User: What is the target?

Advisor: It is a mitochondrial-like thioredoxin from an arthropod, a member of a family of small proteins that reduce disulfide bonds.

User: Here are the sequences.

Target: SYTLKFIYSWCGPCKILEPRLETIIGSKNDKVHLAKVDIDANAELAMQYNVSEAVPHVIAYKNGQKESSFIGVQDQDQIESFVNKLIGS

Starting binder, 90 residues: PSMSLEELKRMLRELAANPEYPKFSPELAEAVIRLVEKYGLSPDMVALMALAYVTGGMSEEEFRRMLERLAKSGDENAPPVIFVIRRKPR

Co-folded model of the target and the binder:
């Protein structure tokens, strides 16, 4: 039920993914920005946006358009490729 | 499915009414809505920006600057943005 979902709100995979994202994006000389969205703080509205409870969810925007996304933990090589693809062609 | 403009307006007004997010004032919400309407900004991206802002993932300066860049172009010169939707660890 909803009470049980709230009890299980912490995210172990987020602990693994976020430092990798921060390190890789930080190495790109401000050519890409990272914005963090905490769904605990607004779970009701997150559900309205079809932001499923499948976290972590990474979504990339370029020129106002969604370019790519992934769900779950990725290794550093996968994240590097994702970010480099977004920055350049 | 993508968010409609009316869904975005409702979301922004709900954020502004929420005492947990005092920095997101009703005045700011209405200003953002006017920009979205005037310049045809993407409701999906603006929603993510607002959520990032209210949860501390984006500063007020970054939020304002990104809105400006979206409003001024179809902006081919803006740096790309990666949103990470997550629950805080611990």
């Amino acid at each position: 039920s909803y009470t049980l979902k709230f009890i299980y709100s912490w995210c172990g995979p987020c602990k693994i993914l976020e430092p990798r994202l921060e390190t890789i994006i930080g190495s790109k000389n401000d050519k890409v920005h990272l914005a963090k969205v905490d769904i605990d703080a607004n779970a009701e509205l997150a559900m309205q946006y079809n932001v499923s409870e499948a976290v972590p969810h990474v979504i990339a925007y370029k020129n106002g358009q969604k370019e790519s996304s992934f769900i779950g933990v990725q290794d550093q090589d996968q994240i590097e490729s994702f970010v480099n693809k977004l920055i350049g062609s | 499915p993508s968010m409609s403009l009316e869904e975005l307006k409702r979301m922004l007004r709900e954020l502004a009414a929420n005492p947990e997010y005092p920095k997101f004032s009703p005045e700011l919400a209405e200003a953002v809505i006017r920009l979205v309407e005037k310049y045809g900004l993407s409701p999906d991206m603006v929603a993510l920006m607002a959520l990032a802002y209210v949860t501390g993932g984006m500063s007020e300066e970054e939020f304002r600057r990104m809105l400006e860049r979206l409003a001024k172009s179809g902006d081919e010169n803006a740096p790309p943005v990666i949103f990470v939707i997550r629950r805080k660890p611990r």

Where is the site?

Advisor: It centres on two target strands, H33 to D38 and H57 to K62. A binder strand, V81 to R86, pairs with both through its backbone, while the binder's helices lie against the target around L45, Y49 and Y61. Every structure and binding effect here is computed rather than measured, and may be mistaken.

User: The first step is M45T/I82A. Binder M45, in the third helix, rests on target Y61 and G64, and strand residue I82 sits among target I25, V32, A60, F82 and L86. Would this be a stronger or a weaker candidate?

Advisor: Weaker, the predictions suggest, so the start remains the working design. T45 only grazes its partners, and A82 keeps its backbone hydrogen bonds but leaves the hydrophobic cluster. Shorter side chains probably leave gaps, though either edit could be responsible.

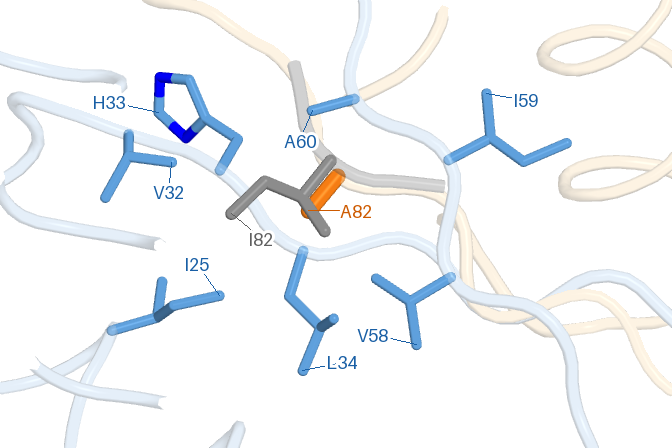
I82A near target I25, V32 and A60, with the old side chain gray, the new one orange and target residues blue. Dashes in these pictures mark polar contacts in a single prediction; the text counts only contacts that most of the models share.

User: Next is R69E/V81I. Binder R69, in the fourth helix, brushes target H33, and V81 bonds to the backbone of target Y61. Does this variant retain less affinity than the working design?

Advisor: No, it is predicted to hold more, and it becomes the working design. I81 keeps the backbone bond, and E69 has no consistent partner. The larger I81 may fit better beside target H33, but the contacts don't clearly explain the gain.

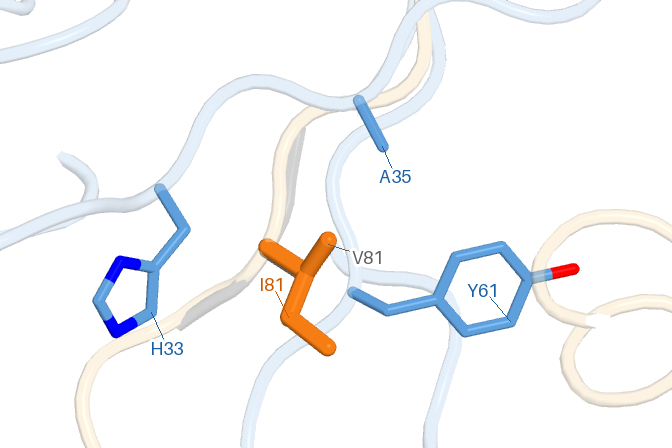
V81I with target H33, A35 and Y61.

User: Binder G74 is a loop residue with no lasting contact, while F83, in the strand, lies against target A35, V37 and Y61. Does G74S/F83Y bring about stronger binding?

Advisor: No, predicted binding weakens sharply, and the pair is dropped. Y83 still meets target A35 and Y61 but misses V37, and S74 skims target N63 and G64. The hydroxyl may suit this nonpolar spot poorly, or the loop may need glycine's flexibility.

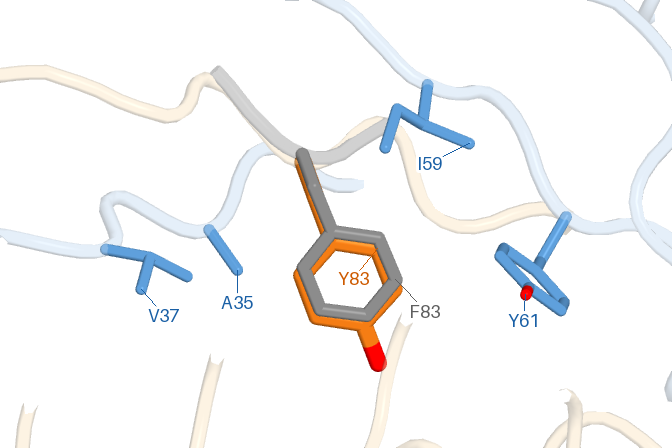
F83Y with target A35, V37, I59 and Y61.

User: P1, at the binder's tip, lightly touches target Q48. How does P1N compare with the working design?

Advisor: It probably matches it in predicted binding, so proline stays. N1 finds no regular partner, which suggests that the light contact contributes little.

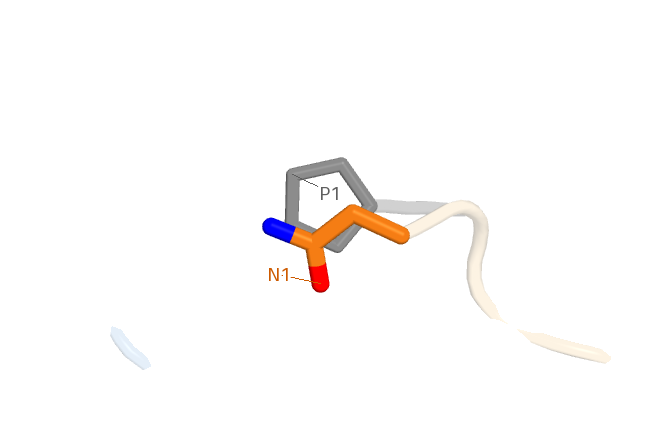
P1N, with the old binder laid onto the new pose and no target residue near enough to draw.

User: Take F83L alone, replacing the ring that meets target A35, V37 and Y61. Does it bind more tightly?

Advisor: No, computed binding is much weaker, and F83 stays. Leucine keeps the backbone bond to target I59 and still touches Y61, but loses A35 and V37. Being hydrophobic is apparently not enough, and the broad, flat ring likely fills this space better.

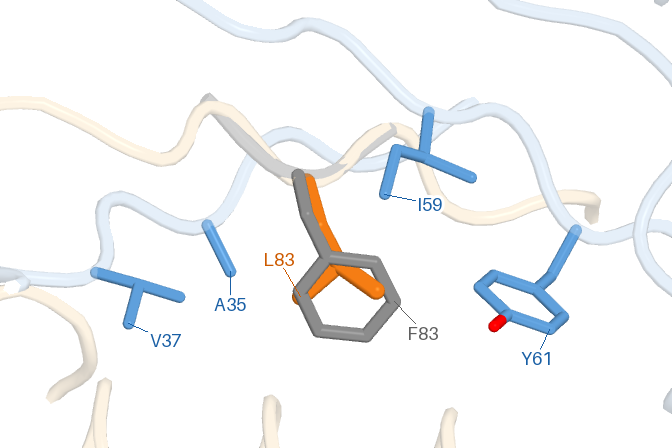
F83L with target A35, V37, I59 and Y61.

User: Would F83K, which puts lysine against those same target residues, be a stronger or a weaker candidate?

Advisor: Far weaker, it seems from the predictions, and it is set aside. No reliable bound arrangement emerges, so there are no new contacts to describe. Burying a positive charge among nonpolar side chains is probably costly.

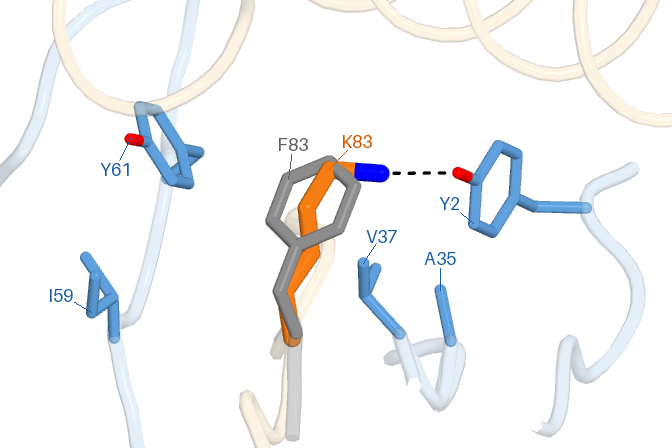
F83K with target A35, V37, I59 and Y61.

User: Binder D75, in the loop before the strand, has no settled contact. Does D75Q retain less affinity than the working design?

Advisor: No, it holds more in the model, and the edit is kept. Q75 lies against target N63 and G64, and binder S42 gains a hydrogen bond to the backbone of that G64. The longer side chain plausibly reaches a turn that aspartate cannot, though removing the charge could also matter.

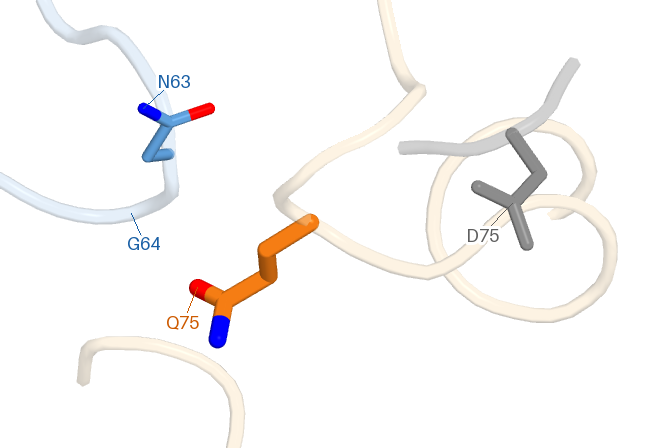
D75Q with target N63 and G64, the old binder laid onto the new pose.

User: In the binder strand, I85 touches target I39, Y49, H57 and I59. Does I85M bring about stronger binding?

Advisor: No, predicted binding is about level, so I85 stays. Methionine keeps the backbone bond to target H57 and trades target I39 for V37 and V51. This pocket seems to accept either hydrophobic shape.

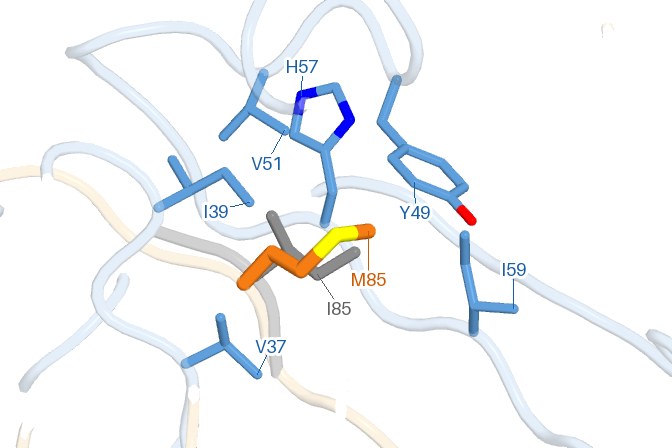
I85M with target V37, I39, Y49, V51, H57 and I59.

User: How does F83D compare, with aspartate replacing the ring beside target A35, V37 and Y61?

Advisor: It is predicted to underperform the working design by a wide margin and is discarded. As with lysine, the binder finds no dependable placement. The site appears to reject either charge, and aspartate is also too short to fill it.

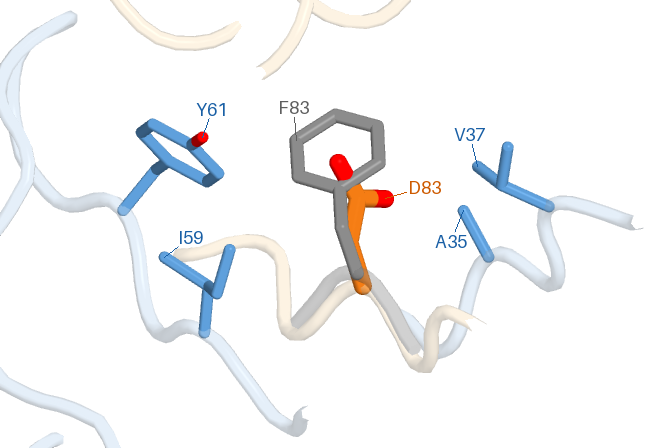
F83D with target A35, V37, I59 and Y61.

User: Binder R86 ends the strand, forming salt bridges with target E18 and D38 and touching I7 and K36. Does R86K bind more tightly?

Advisor: No, modelled binding is weaker, so arginine stays. K86 keeps its backbone bonds and the bridge to target E18, and touches C14, but loses D38, I7 and K36. Arginine's wider charged group probably spans both acids in a way lysine cannot.

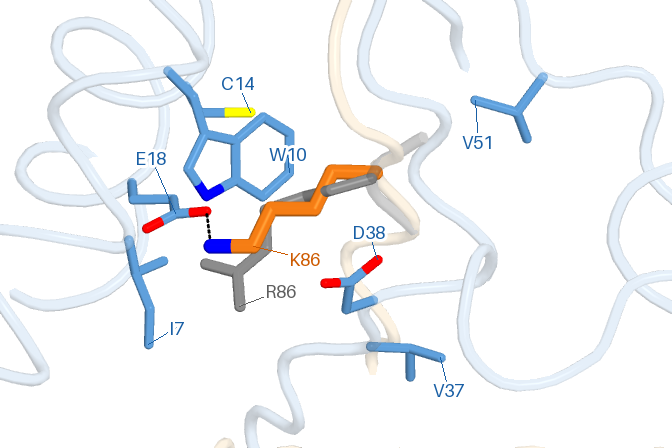
R86K with target I7, C14, E18 and D38.

User: Now F83I/K88Y. Binder F83 meets target A35, V37 and Y61, while K88, just past the strand, rests on target F6 and W10 and makes a backbone hydrogen bond to D40. Stronger or weaker?

Advisor: Weaker, by the predictions, and neither edit is kept. Like leucine, I83 loses target A35 and V37. Y88 gives up lysine's contacts and hydrogen-bonds to target E18. The missing ring at 83 probably hurts, but it is unclear why the drop is smaller than with F83L.

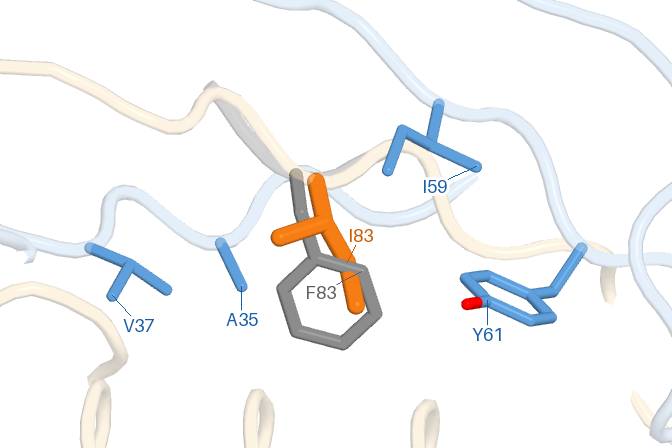
F83I with target A35, V37, I59 and Y61.

User: Binder G57 just grazes target A35 and K36, and I81 leans on target H33. Does G57D/I81W retain less affinity?

Advisor: Yes, much less is predicted, and the working design stands. W81 spreads across target H33, L34 and A35, D57 has no stable contact, and binder S42 loses hold of target G64. Tryptophan's bulk may crowd the interface, or replacing glycine may strain the binder. Touching more of the target does not ensure a better fit.

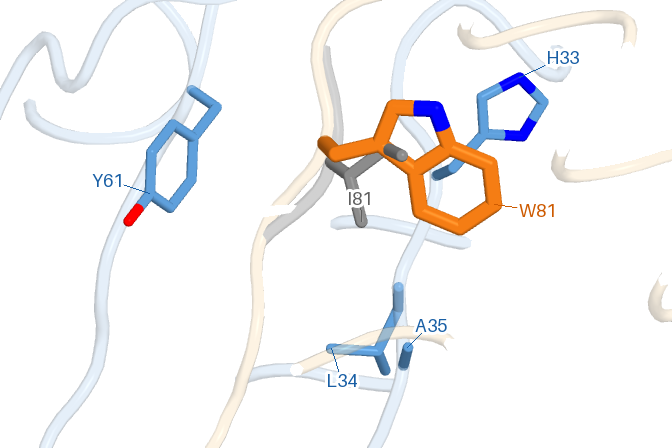
I81W with target H33, L34, A35 and Y61.

User: Binder K23 sits in a loop with no persistent target contact, and Q75 lies against target N63 and G64. Does K23E/Q75E bring about stronger binding?

Advisor: Yes, stronger binding is predicted, and both edits join the working design. E75 keeps glutamine's contacts, E23 still has no steady partner, and binder R87 picks up target S52 and E53. The edited residues' contacts don't explain the gain, but position 75 seems to tolerate a negative charge on a long enough side chain.

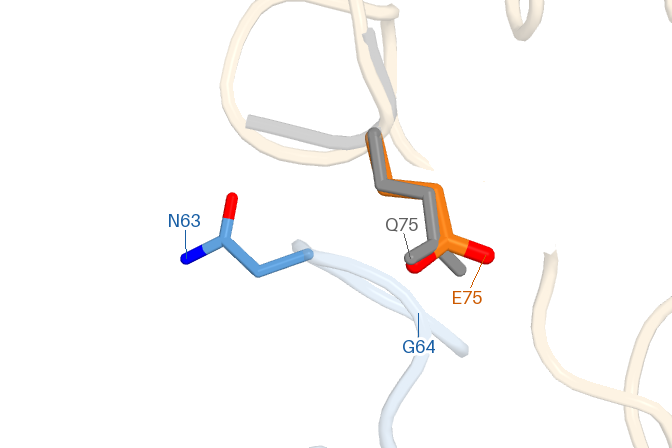
Q75E with target N63 and G64.

User: Binder L51, in the third helix, sits against target V37, N42 and L45, and I81 against target H33. How does L51M/I81K compare?

Advisor: It probably matches the working design in predicted binding and is not adopted. M51 shifts to target A41 and N42, while K81 keeps both H33 and the backbone bond to target Y61. Position 81 may be exposed enough to accept a charge, although the edits could be offsetting each other.

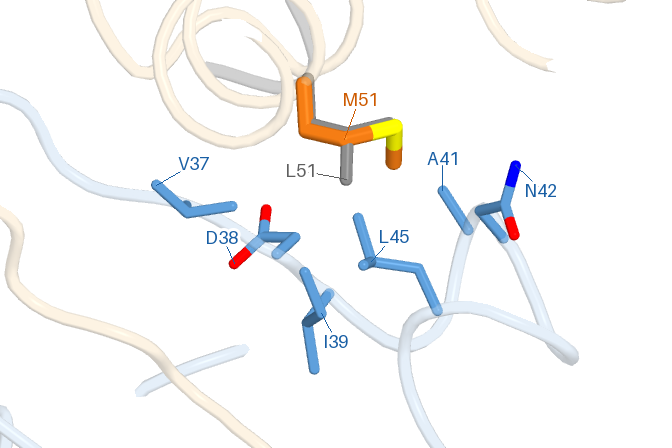
L51M with target V37, A41, N42 and L45.

User: Binder E69 now hydrogen-bonds to target H33, and E75 touches target N63 and G64. Does E69A/E75D bind more tightly?

Advisor: No, computed binding is weaker, so both glutamates stay. A69 cannot make the hydrogen bond, D75 only brushes target N63, and binder S42 loses target G64. This fits a need for reach at 75, though the lost bond at 69 may share the blame.

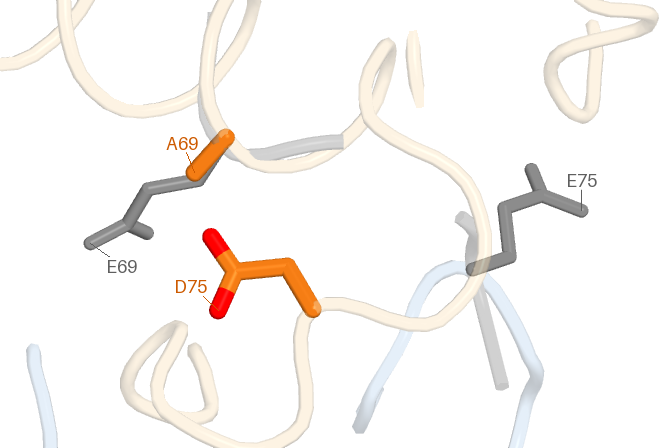
E75D and E69A, with the old binder laid onto the new pose and no target residue near enough to draw.

User: Would E75D/P79S be a stronger or a weaker candidate? Binder E75 meets target N63 and G64, and P79, leading into the strand, rests on target K31 and H33.

Advisor: Much weaker, the predictions indicate, and it is dropped. D75 loses contact with the turn, and S79 swaps proline's packing for a hydrogen bond to the backbone of target D30. Proline may also stiffen the entry to the strand, but its effect can't be separated from the shortening at 75.

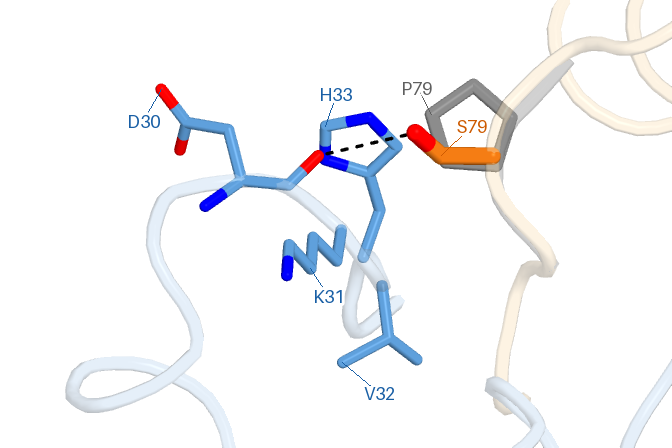
P79S with target D30, K31, V32 and H33.

User: Which design comes out best overall?

Advisor: The one carrying K23E/R69E/D75E/V81I, which is predicted to bind far better than the start, with a confidently modelled interface.

Its sequence is: PSMSLEELKRMLRELAANPEYPEFSPELAEAVIRLVEKYGLSPDMVALMALAYVTGGMSEEEFRRMLEELAKSGEENAPPIIFVIRRKPR

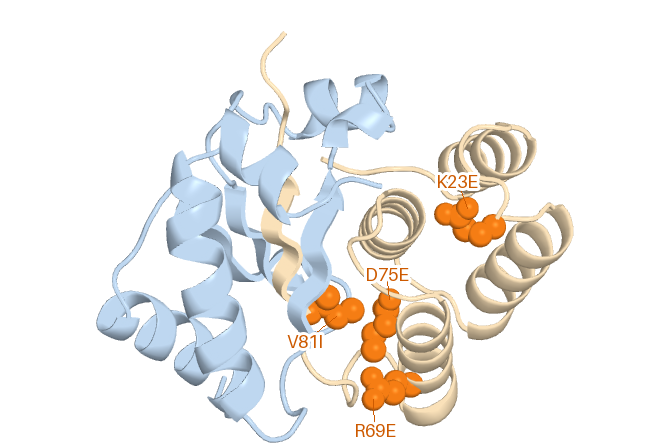
The final complex, with the target pale blue, the binder pale orange and the side chains that differ from the start as orange spheres.

User: What does this target want from a binder?

Advisor: The predictions favor a binder strand paired with both target strands, with phenylalanine at 83 against target A35 and Y61 and arginine at 86 bridging target E18 and D38. Binder position 85 takes isoleucine or methionine. Position 75 does best with glutamine or glutamate, long enough to reach target N63 and G64.

Less certainly, since these edits came in pairs, they favor large hydrophobic residues at binder 45 and 82, proline at 79, glutamate at 69 and a moderately sized residue such as isoleucine at 81. They argue most clearly against a charge or leucine at 83, lysine at 86 and aspartate at 75, and more tentatively against tyrosine or isoleucine at 83, tryptophan at 81 and replacing the glycines at 57 and 74.